The target is an SH3b domain-containing protein from Moraxella pluranimalium, possibly a single domain of it: MLMPSISHARPQCYVDDPTGTPLNVRSTPNGQVIGRLKNGEPLFIIGDAIDSRGRAWLKIIYDTPNGGVEAYIYGEYYSCLDT

The starting binder is a nanobody: QVQLVESGGGLVQAGDSLRLSCAASGRTSSIHSMGWFRQAPGKERERVASIGLMFGSTDYADSVKGRFTISRDNAKRTLYLQMNTLKPEDTAVYYCAAISKGDTEYWGQGTQVTVSS

In silico complex, binder last:
Amino acid sequence: MLMPSISHARPQCYVDDPTGTPLNVRSTPNGQVIGRLKNGEPLFIIGDAIDSRGRAWLKIIYDTPNGGVEAYIYGEYYSCLDT
Amino acid sequence: QVQLVESGGGLVQAGDSLRLSCAASGRTSSIHSMGWFRQAPGKERERVASIGLMFGSTDYADSVKGRFTISRDNAKRTLYLQMNTLKPEDTAVYYCAAISKGDTEYWGQGTQVTVSS
Repeated sequence: MLMPSISHARPQCYVDDPTGTPLNVRSTPNGQVIGRLKNGEPLFIIGDAIDSRGRAWLKIIYDTPNGGVEAYIYGEYYSCLDT
Repeated sequence: QVQLVESGGGLVQAGDSLRLSCAASGRTSSIHSMGWFRQAPGKERERVASIGLMFGSTDYADSVKGRFTISRDNAKRTLYLQMNTLKPEDTAVYYCAAISKGDTEYWGQGTQVTVSS
């Protein structure tokens, strides 16, 4: 059985910090920093989460030497393109 | 600028339900989360419930889990709080809040909820 795949552009998202500094990647919302992403790097966003202060974090797949892991970035430092 | 206007508060009896609404207007495209906070007399303001606006994830204070439900109607730019099984301890002024990129907070003027035993 064939399922047609209708793919209109998904938003492509990327790190967008106006200062140009690397974006912290954290293991939990507002948690321990486990890595950083450079400005302009593509983001693979899979969801969001709310920290204890009510602020939104983006859930991403973050590449590590041991494979991709779920991680979090603060929900301010990104931009998405309509495609 | 974002403007938030709450409605739906009132006086009810313990065990009753209420639904609060918060209409958002203005430059809402930069908002990444919204929530409900409350403040009872003599107490600090506390977060009740929050929702992320990209994917709809929610978080609740322990005291309201299972009784309150936060939701949003994207088309109407309206935030809701469904409050079931109300208790006198839920008596407070309830505030709608929105958080935009840059950590700017926007607050409504509040709506009184009073729960009598």

Both chains are numbered sequentially, without an antibody numbering scheme. The site centres on the target's strands from Ile45 to Leu58, with Tyr74, Glu76 and Tyr78 alongside. The nanobody's CDR2 lies along the target's Ile45 to Ile50, CDR1 meets Gly54 and Ala56, and CDR3 reaches Arg55, Glu76 and the tyrosines. All structures and binding outcomes here are computational predictions, and none has been measured.

Trial 1 makes G52A and G102N in the nanobody. Gly52 only grazes the target's Asp48 and Ile50, while Gly102 makes a backbone hydrogen bond to the target's Glu76. The variant ranks far higher than the start and becomes the running best. Ala52 now rests against Asp48 and Ile50, Asn102 has no lasting contact, and the nanobody's Asp103 gains a salt bridge to the target's Arg55. The added methyl plausibly fills a small gap, though the credit cannot be divided between the mutations.

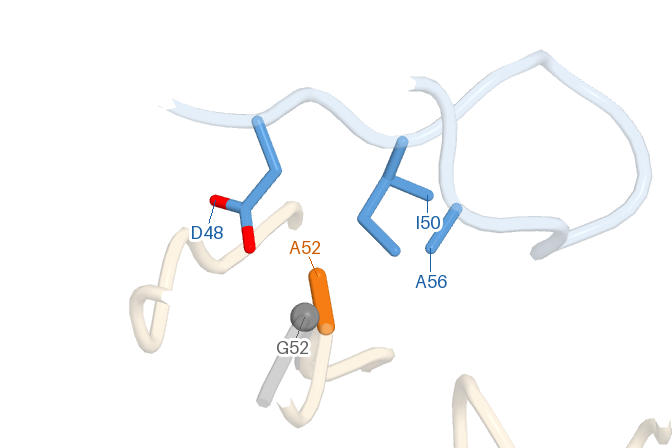
G52A beside the target's Asp48, Ile50 and Ala56, with the old side chain in gray, the new one in orange and target residues in blue. The close-ups each come from a single predicted structure, whose polar contacts are dashed; a bond that most other predictions lack is treated as absent in the text.

Trial 2 combines S57G, I99V and D103E. Ser57 hydrogen-bonds to the target's Asp48, Ile99 lies against its Arg55, and Asp103 bonds to both Arg55 and Tyr74. Together the changes are expected to hurt. Gly57 keeps only a backbone bond, Val99 hardly reaches the target, and Glu103 holds the salt bridge but loses the hydrogen bond to Tyr74. Any of these losses could contribute.

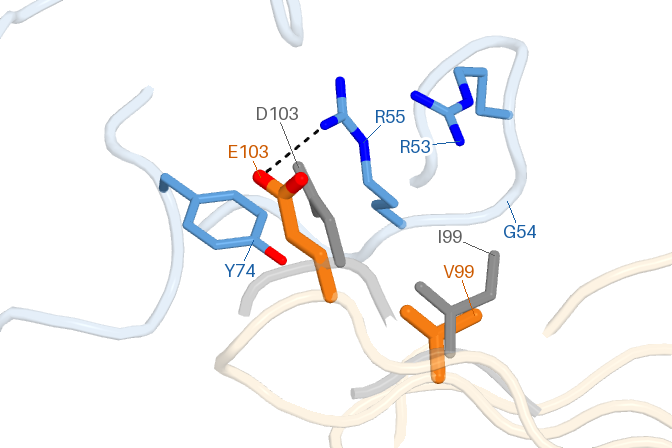
D103E and I99V near the target's Gly54, Arg55 and Tyr74.

Trial 3 brings S33L, S50Q and I51A. Ser33 hydrogen-bonds to the backbone of the target's Gly54 and touches Arg55 and Ala56. Ser50 contacts the target's Ile50, which Ile51 just brushes. This design ranks lower. Gln50 picks up a bond to Gly54, but Leu33 has no hydroxyl to make the original one, and the nanobody's Arg47 loses its bond to the target's Ser52. The larger side chains may disturb a close fit around this turn.

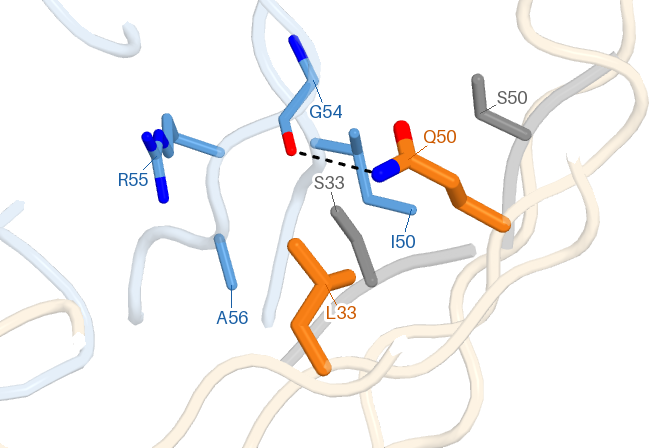
S33L and S50Q with the target's Ile50, Gly54, Arg55 and Ala56.

In trial 4 the mutations are H32L, M54V and I99F. His32 touches the target's Ala56 and hydrogen-bonds to Tyr74, Met54 sits on the target's Leu58, and Ile99 on its Arg55. The result is expected to be a stronger binder, and all three carry forward. Leu32 shifts to the target's Glu76, and Phe99 covers its Gly54 and Arg55. Val54 keeps Leu58, and both it and the nanobody's Gly56 gain backbone bonds to the target's Asp48. Closer backbone pairing and a flat ring against arginine are both plausible benefits.

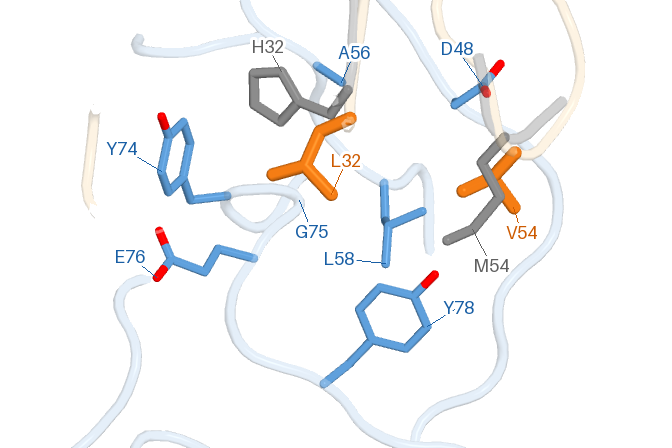
H32L and M54V among the target's Asp48, Ala56, Leu58, Tyr74 and Glu76.

Trial 5 pairs S33G with N102S. Ser33 bonds to the target's Gly54 and touches Ala56, and Asn102 now has a backbone bond to the target's Glu76. The pair ranks below the running best. Both bonds disappear, and Gly33 scarcely meets Ala56. Serine may suit position 33 because it offers a hydroxyl in very little space.

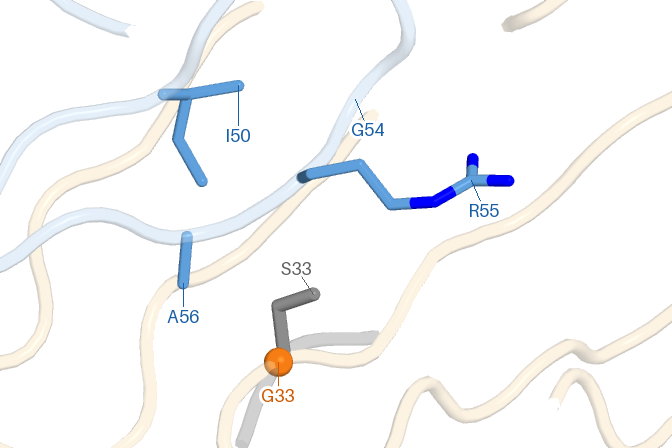
S33G next to the target's Ile50, Gly54, Arg55 and Ala56.

Trial 6 tests I51V and A52L. Ile51 makes glancing contact with the target's Ile50, while Ala52 fits against both it and Asp48. The variant ranks far lower, and no reliable binding arrangement is predicted. With no contacts to read, one can only suspect that leucine overfills the space alanine occupies.

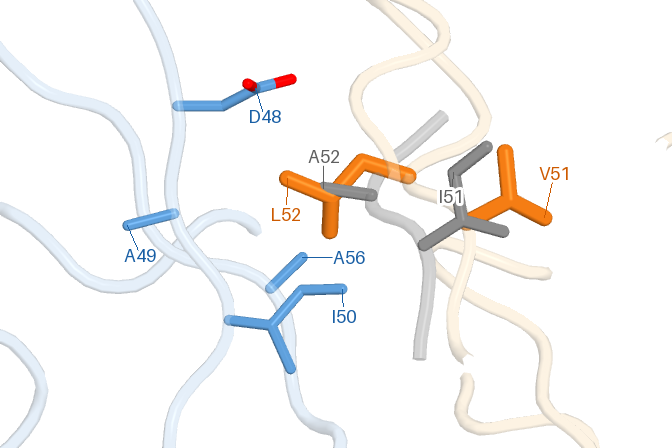
A52L and I51V by the target's Asp48, Ala49, Ile50 and Ala56.

Trial 7 introduces L32I, F55A and S100K. Leu32 touches the target's Glu76, Phe55 spreads across its Ile45, Ile46, Gly47 and Asp48, and Ser100 skims its Arg55. A much weaker binder is expected. Ile32 moves to the target's Ala56, and Lys100 finds no stable partner. Ala55 keeps its backbone bond to Asp48 but lies only against Gly47, so uncovering the isoleucines is a likely cost.

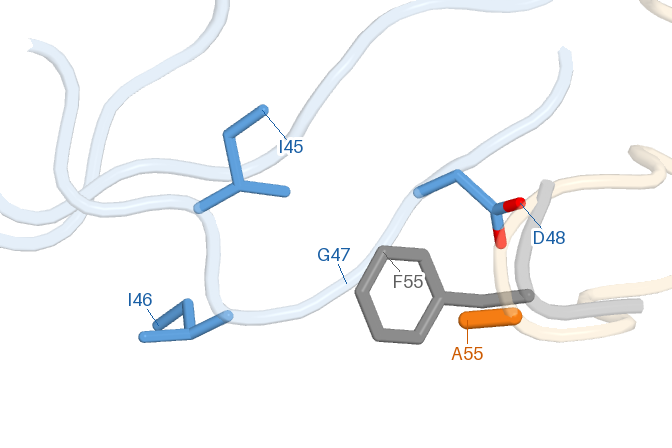
F55A over the target's Ile45, Ile46, Gly47 and Asp48.

Trial 8 makes S33W and V54K. Ser33 bonds to the target's Gly54, while Val54 bonds to the target's Asp48 and touches Leu58. These mutations are expected to hurt badly, and the nanobody cannot be placed with confidence. Tryptophan may be too bulky for the serine's niche, and lysine brings a charge to a hydrophobic contact.

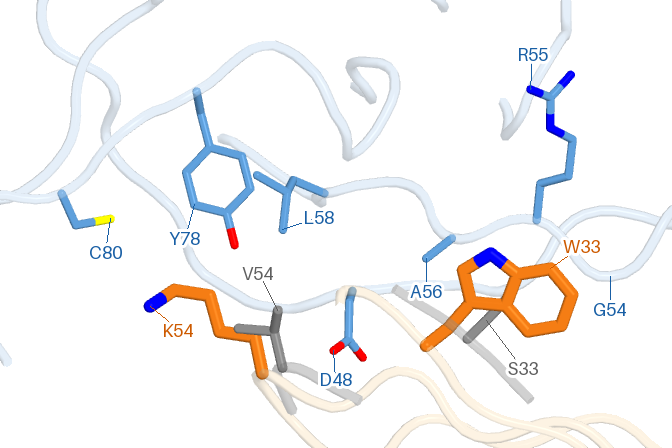
S33W and V54K near the target's Asp48, Gly54, Ala56, Leu58 and Tyr78.

Trial 9 tries S33Y with L53H. Ser33 has its bond to the target's Gly54, and Leu53 is at the very edge of the target's Asp48. The design ranks far lower. His53 stays peripheral, while Tyr33 lies across the target's Gly54, Arg55 and Ala56 without the hydrogen bond. The nanobody's Arg47, Phe99 and Asp103 also lose contacts, suggesting that the ring displaces its neighbours.

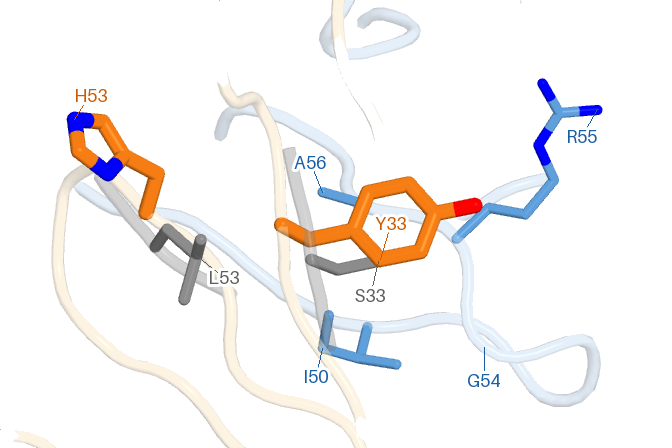
S33Y and L53H with the target's Ile50, Gly54, Arg55 and Ala56.

Trial 10 combines F55W and G56L. Phe55 covers the target's Ile45 to Asp48, and Gly56 makes a backbone bond to that aspartate. This variant is expected to be a weaker binder. Trp55 preserves the phenylalanine's contacts, but Leu56 loses the bond and the nanobody's Val54 lets go of Asp48 and Leu58. The loop may depend on glycine's flexibility at position 56.

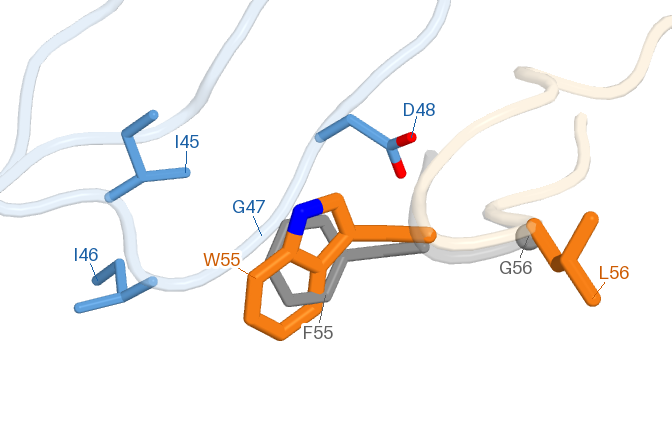
F55W and G56L along the target's Ile45 to Asp48.

Trial 11 brings F55I, D59N and S100T. Phe55 lies along the target's Ile45 to Asp48, Asp59 meets its Ile50, and Ser100 grazes its Arg55. The combination falls far down the ranking, with no dependable model of the complex. Branched isoleucine may be a poor substitute for a flat ring, although the other changes could matter too.

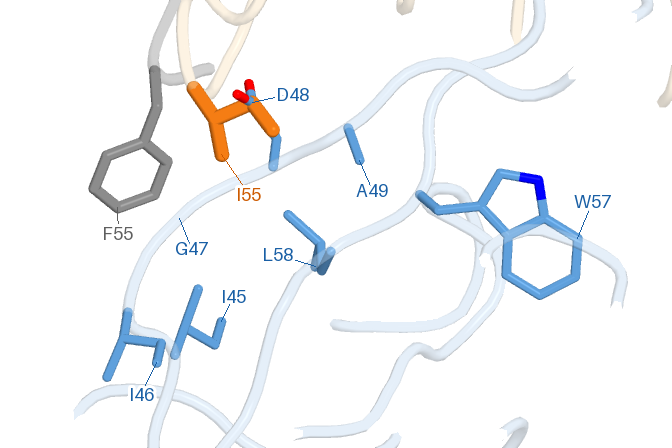
F55I, overlaid on the earlier design's pose, near the target's Ile45 to Ala49, Trp57 and Leu58.

Trial 12 makes L32Y and F99W. Leu32 rests on the target's Glu76, and Phe99 on its Gly54 and Arg55. The pair is expected to hurt considerably. Trp99 keeps only Arg55, yet Tyr32 gains contact with the target's Ala56, Tyr74 and Gly75, including a hydrogen bond to Tyr74. The contacts do not explain so large a drop.

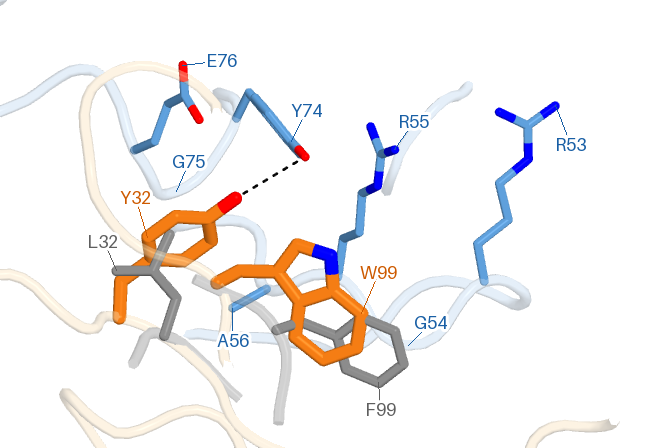
L32Y and F99W among the target's Gly54, Arg55, Ala56, Tyr74 and Glu76.

In trial 13 the mutations are L32P, A52L and D103S. Leu32 meets the target's Glu76, Ala52 its Asp48 and Ile50, and Asp103 its Arg55 and Tyr74. The design ranks far lower and has no convincing docked position. Leu52 again coincides with that result, which supports a size limit there, but proline could also distort CDR1 and serine cannot form the salt bridge.

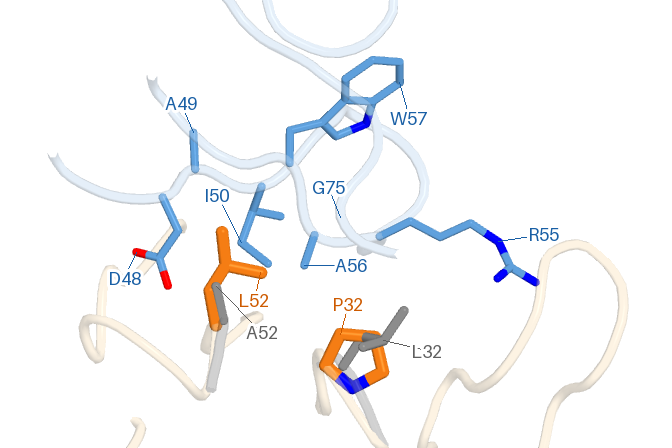
A52L and L32P, overlaid on the earlier design's pose, near the target's Asp48, Ile50, Ala56 and Gly75.

Trial 14 pairs L53F with E105L. Leu53 only brushes the target's Asp48, while Glu105 forms a salt bridge with the target's Arg55. The variant ranks higher and becomes the running best. Phe53 remains marginal and Leu105 has no persistent contact. The nanobody's Leu32 gains the target's Tyr74, while Asp103 loses its bond to that residue. These shifts do not clearly account for the gain, but the Glu105 salt bridge appears dispensable.

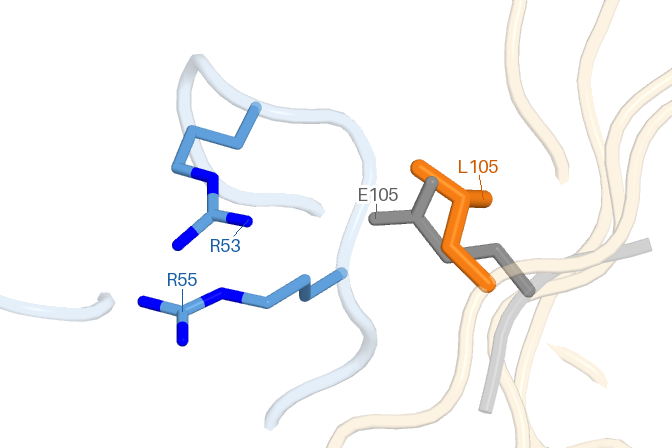
E105L beside the target's Arg53 and Arg55.

Trial 15 introduces I51W, F55H and K101R. Ile51 skims the target's Ile50, Phe55 spans its Ile45 to Asp48, and Lys101 touches its Glu76. The outcome is expected to be a far weaker binder. Trp51 adds no real contact, and Arg101 bonds to the backbone of the target's Tyr78 instead. His55 loses Ile45 and Ile46, probably because its smaller, polar ring suits them poorly.

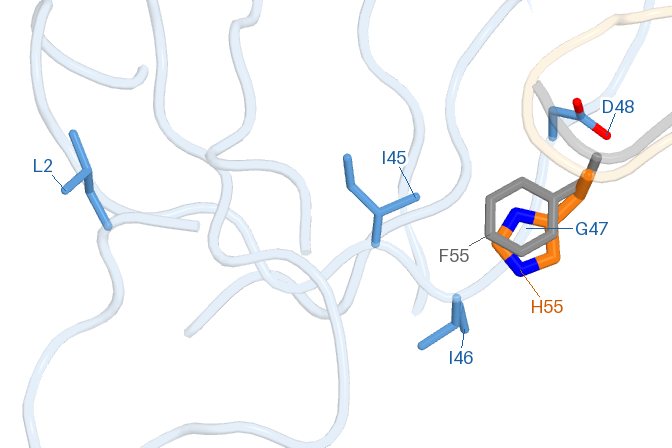
F55H with the target's Leu2 and Ile45 to Asp48.

Trial 16 tests F55L and F99R. Phe55 covers the target's Ile45 to Asp48, and Phe99 its Gly54 and Arg55. This design ranks far below the running best. Leu55 misses both isoleucines, suggesting that hydrophobicity without reach is not enough. Arg99 bonds to the backbone of the target's Arg53, but also puts a positive charge against Arg55, which may be unfavorable.

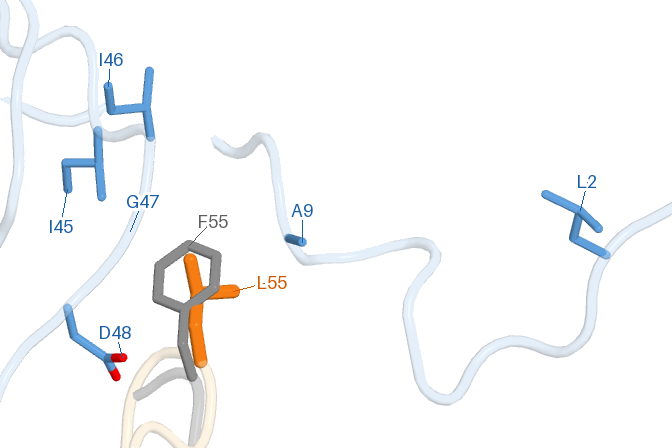
F55L near the target's Leu2, Ala9 and Ile45 to Asp48.

Trial 17 combines I51V, F55N and N102S. Ile51 lightly touches the target's Ile50, Phe55 lies over its Ile45 to Asp48, and Asn102 bonds to its Glu76. The changes are expected to hurt greatly, and the predicted placement is unreliable. Small, polar asparagine seems ill suited to the isoleucine patch, though both companion mutations have also appeared in lower-ranked designs.

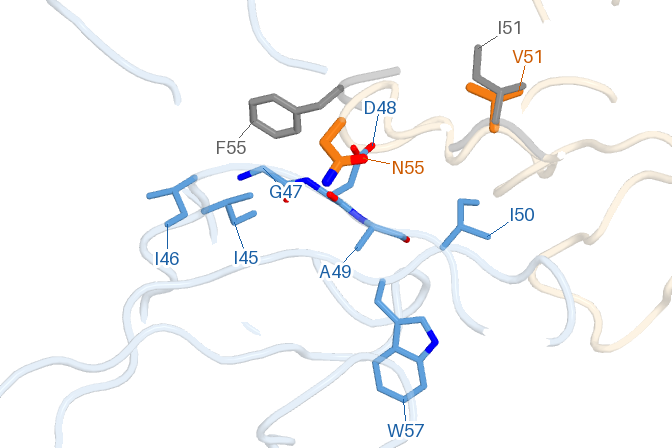
F55N and I51V, overlaid on the earlier design's pose, by the target's Ile45 to Ile50 and Trp57.

Trial 18 makes I51F, V54F and F55Y. Ile51 grazes the target's Ile50, Val54 meets its Asp48 and Leu58, and Phe55 its Ile45 to Asp48. The variant ranks lower. Phe51 stays peripheral, Phe54 reaches out to the target's Ile45 and Tyr78, and Tyr55 gives up Ile45 while keeping the rest. The adjacent rings may compete for the same surface.

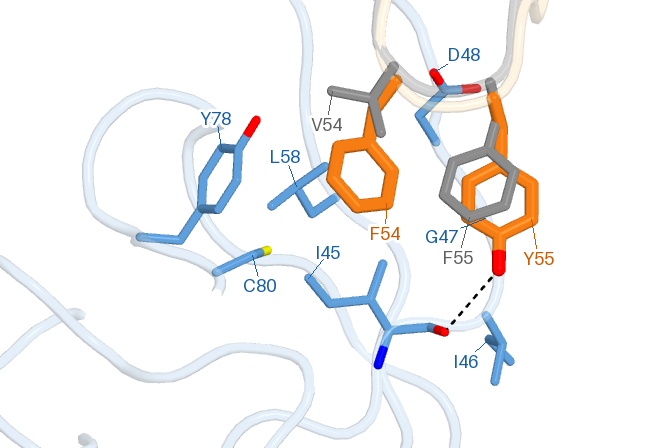
F55Y and V54F with the target's Ile45 to Asp48, Leu58 and Tyr78.

The best design overall comes from trial 14 and carries H32L, G52A, L53F, M54V, I99F, G102N and E105L. It ranks far higher than the start, with a confidently predicted interface: QVQLVESGGGLVQAGDSLRLSCAASGRTSSILSMGWFRQAPGKERERVASIAFVFGSTDYADSVKGRFTISRDNAKRTLYLQMNTLKPEDTAVYYCAAFSKNDTLYWGQGTQVTVSS

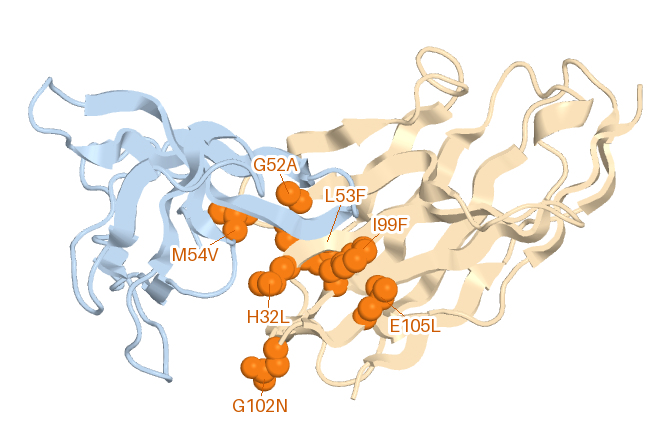
The whole final complex, with the target in pale blue, the nanobody in pale orange and side chains that differ from the start as orange spheres.

The predictions favor a binder whose CDR2 hugs the target's Ile45 to Ile50. Nanobody residues 54 to 57 make backbone bonds to the target's Asp48, with a compact valine at 54, glycine at 56 and a serine that adds side-chain bonding at 57. Phenylalanine at 55 covers the target's Ile45 and Ile46. Designs with tryptophan or tyrosine there rank lower, and those with smaller residues far lower. Position 52 appears to want no more than alanine, and position 33 a serine that bonds to the target's Gly54.

Around the target's Arg55, the favored arrangement is Phe99 lying against it and Asp103 pairing with its charge, while Leu32 rests by the target's Tyr74 and Glu76. Because mutations always came in groups, each preference is an inference. Taken together, the predictions argue against bulk at 33, 52 and 56, positive charge at 54 or 99, and giving up the large aromatic ring at 55.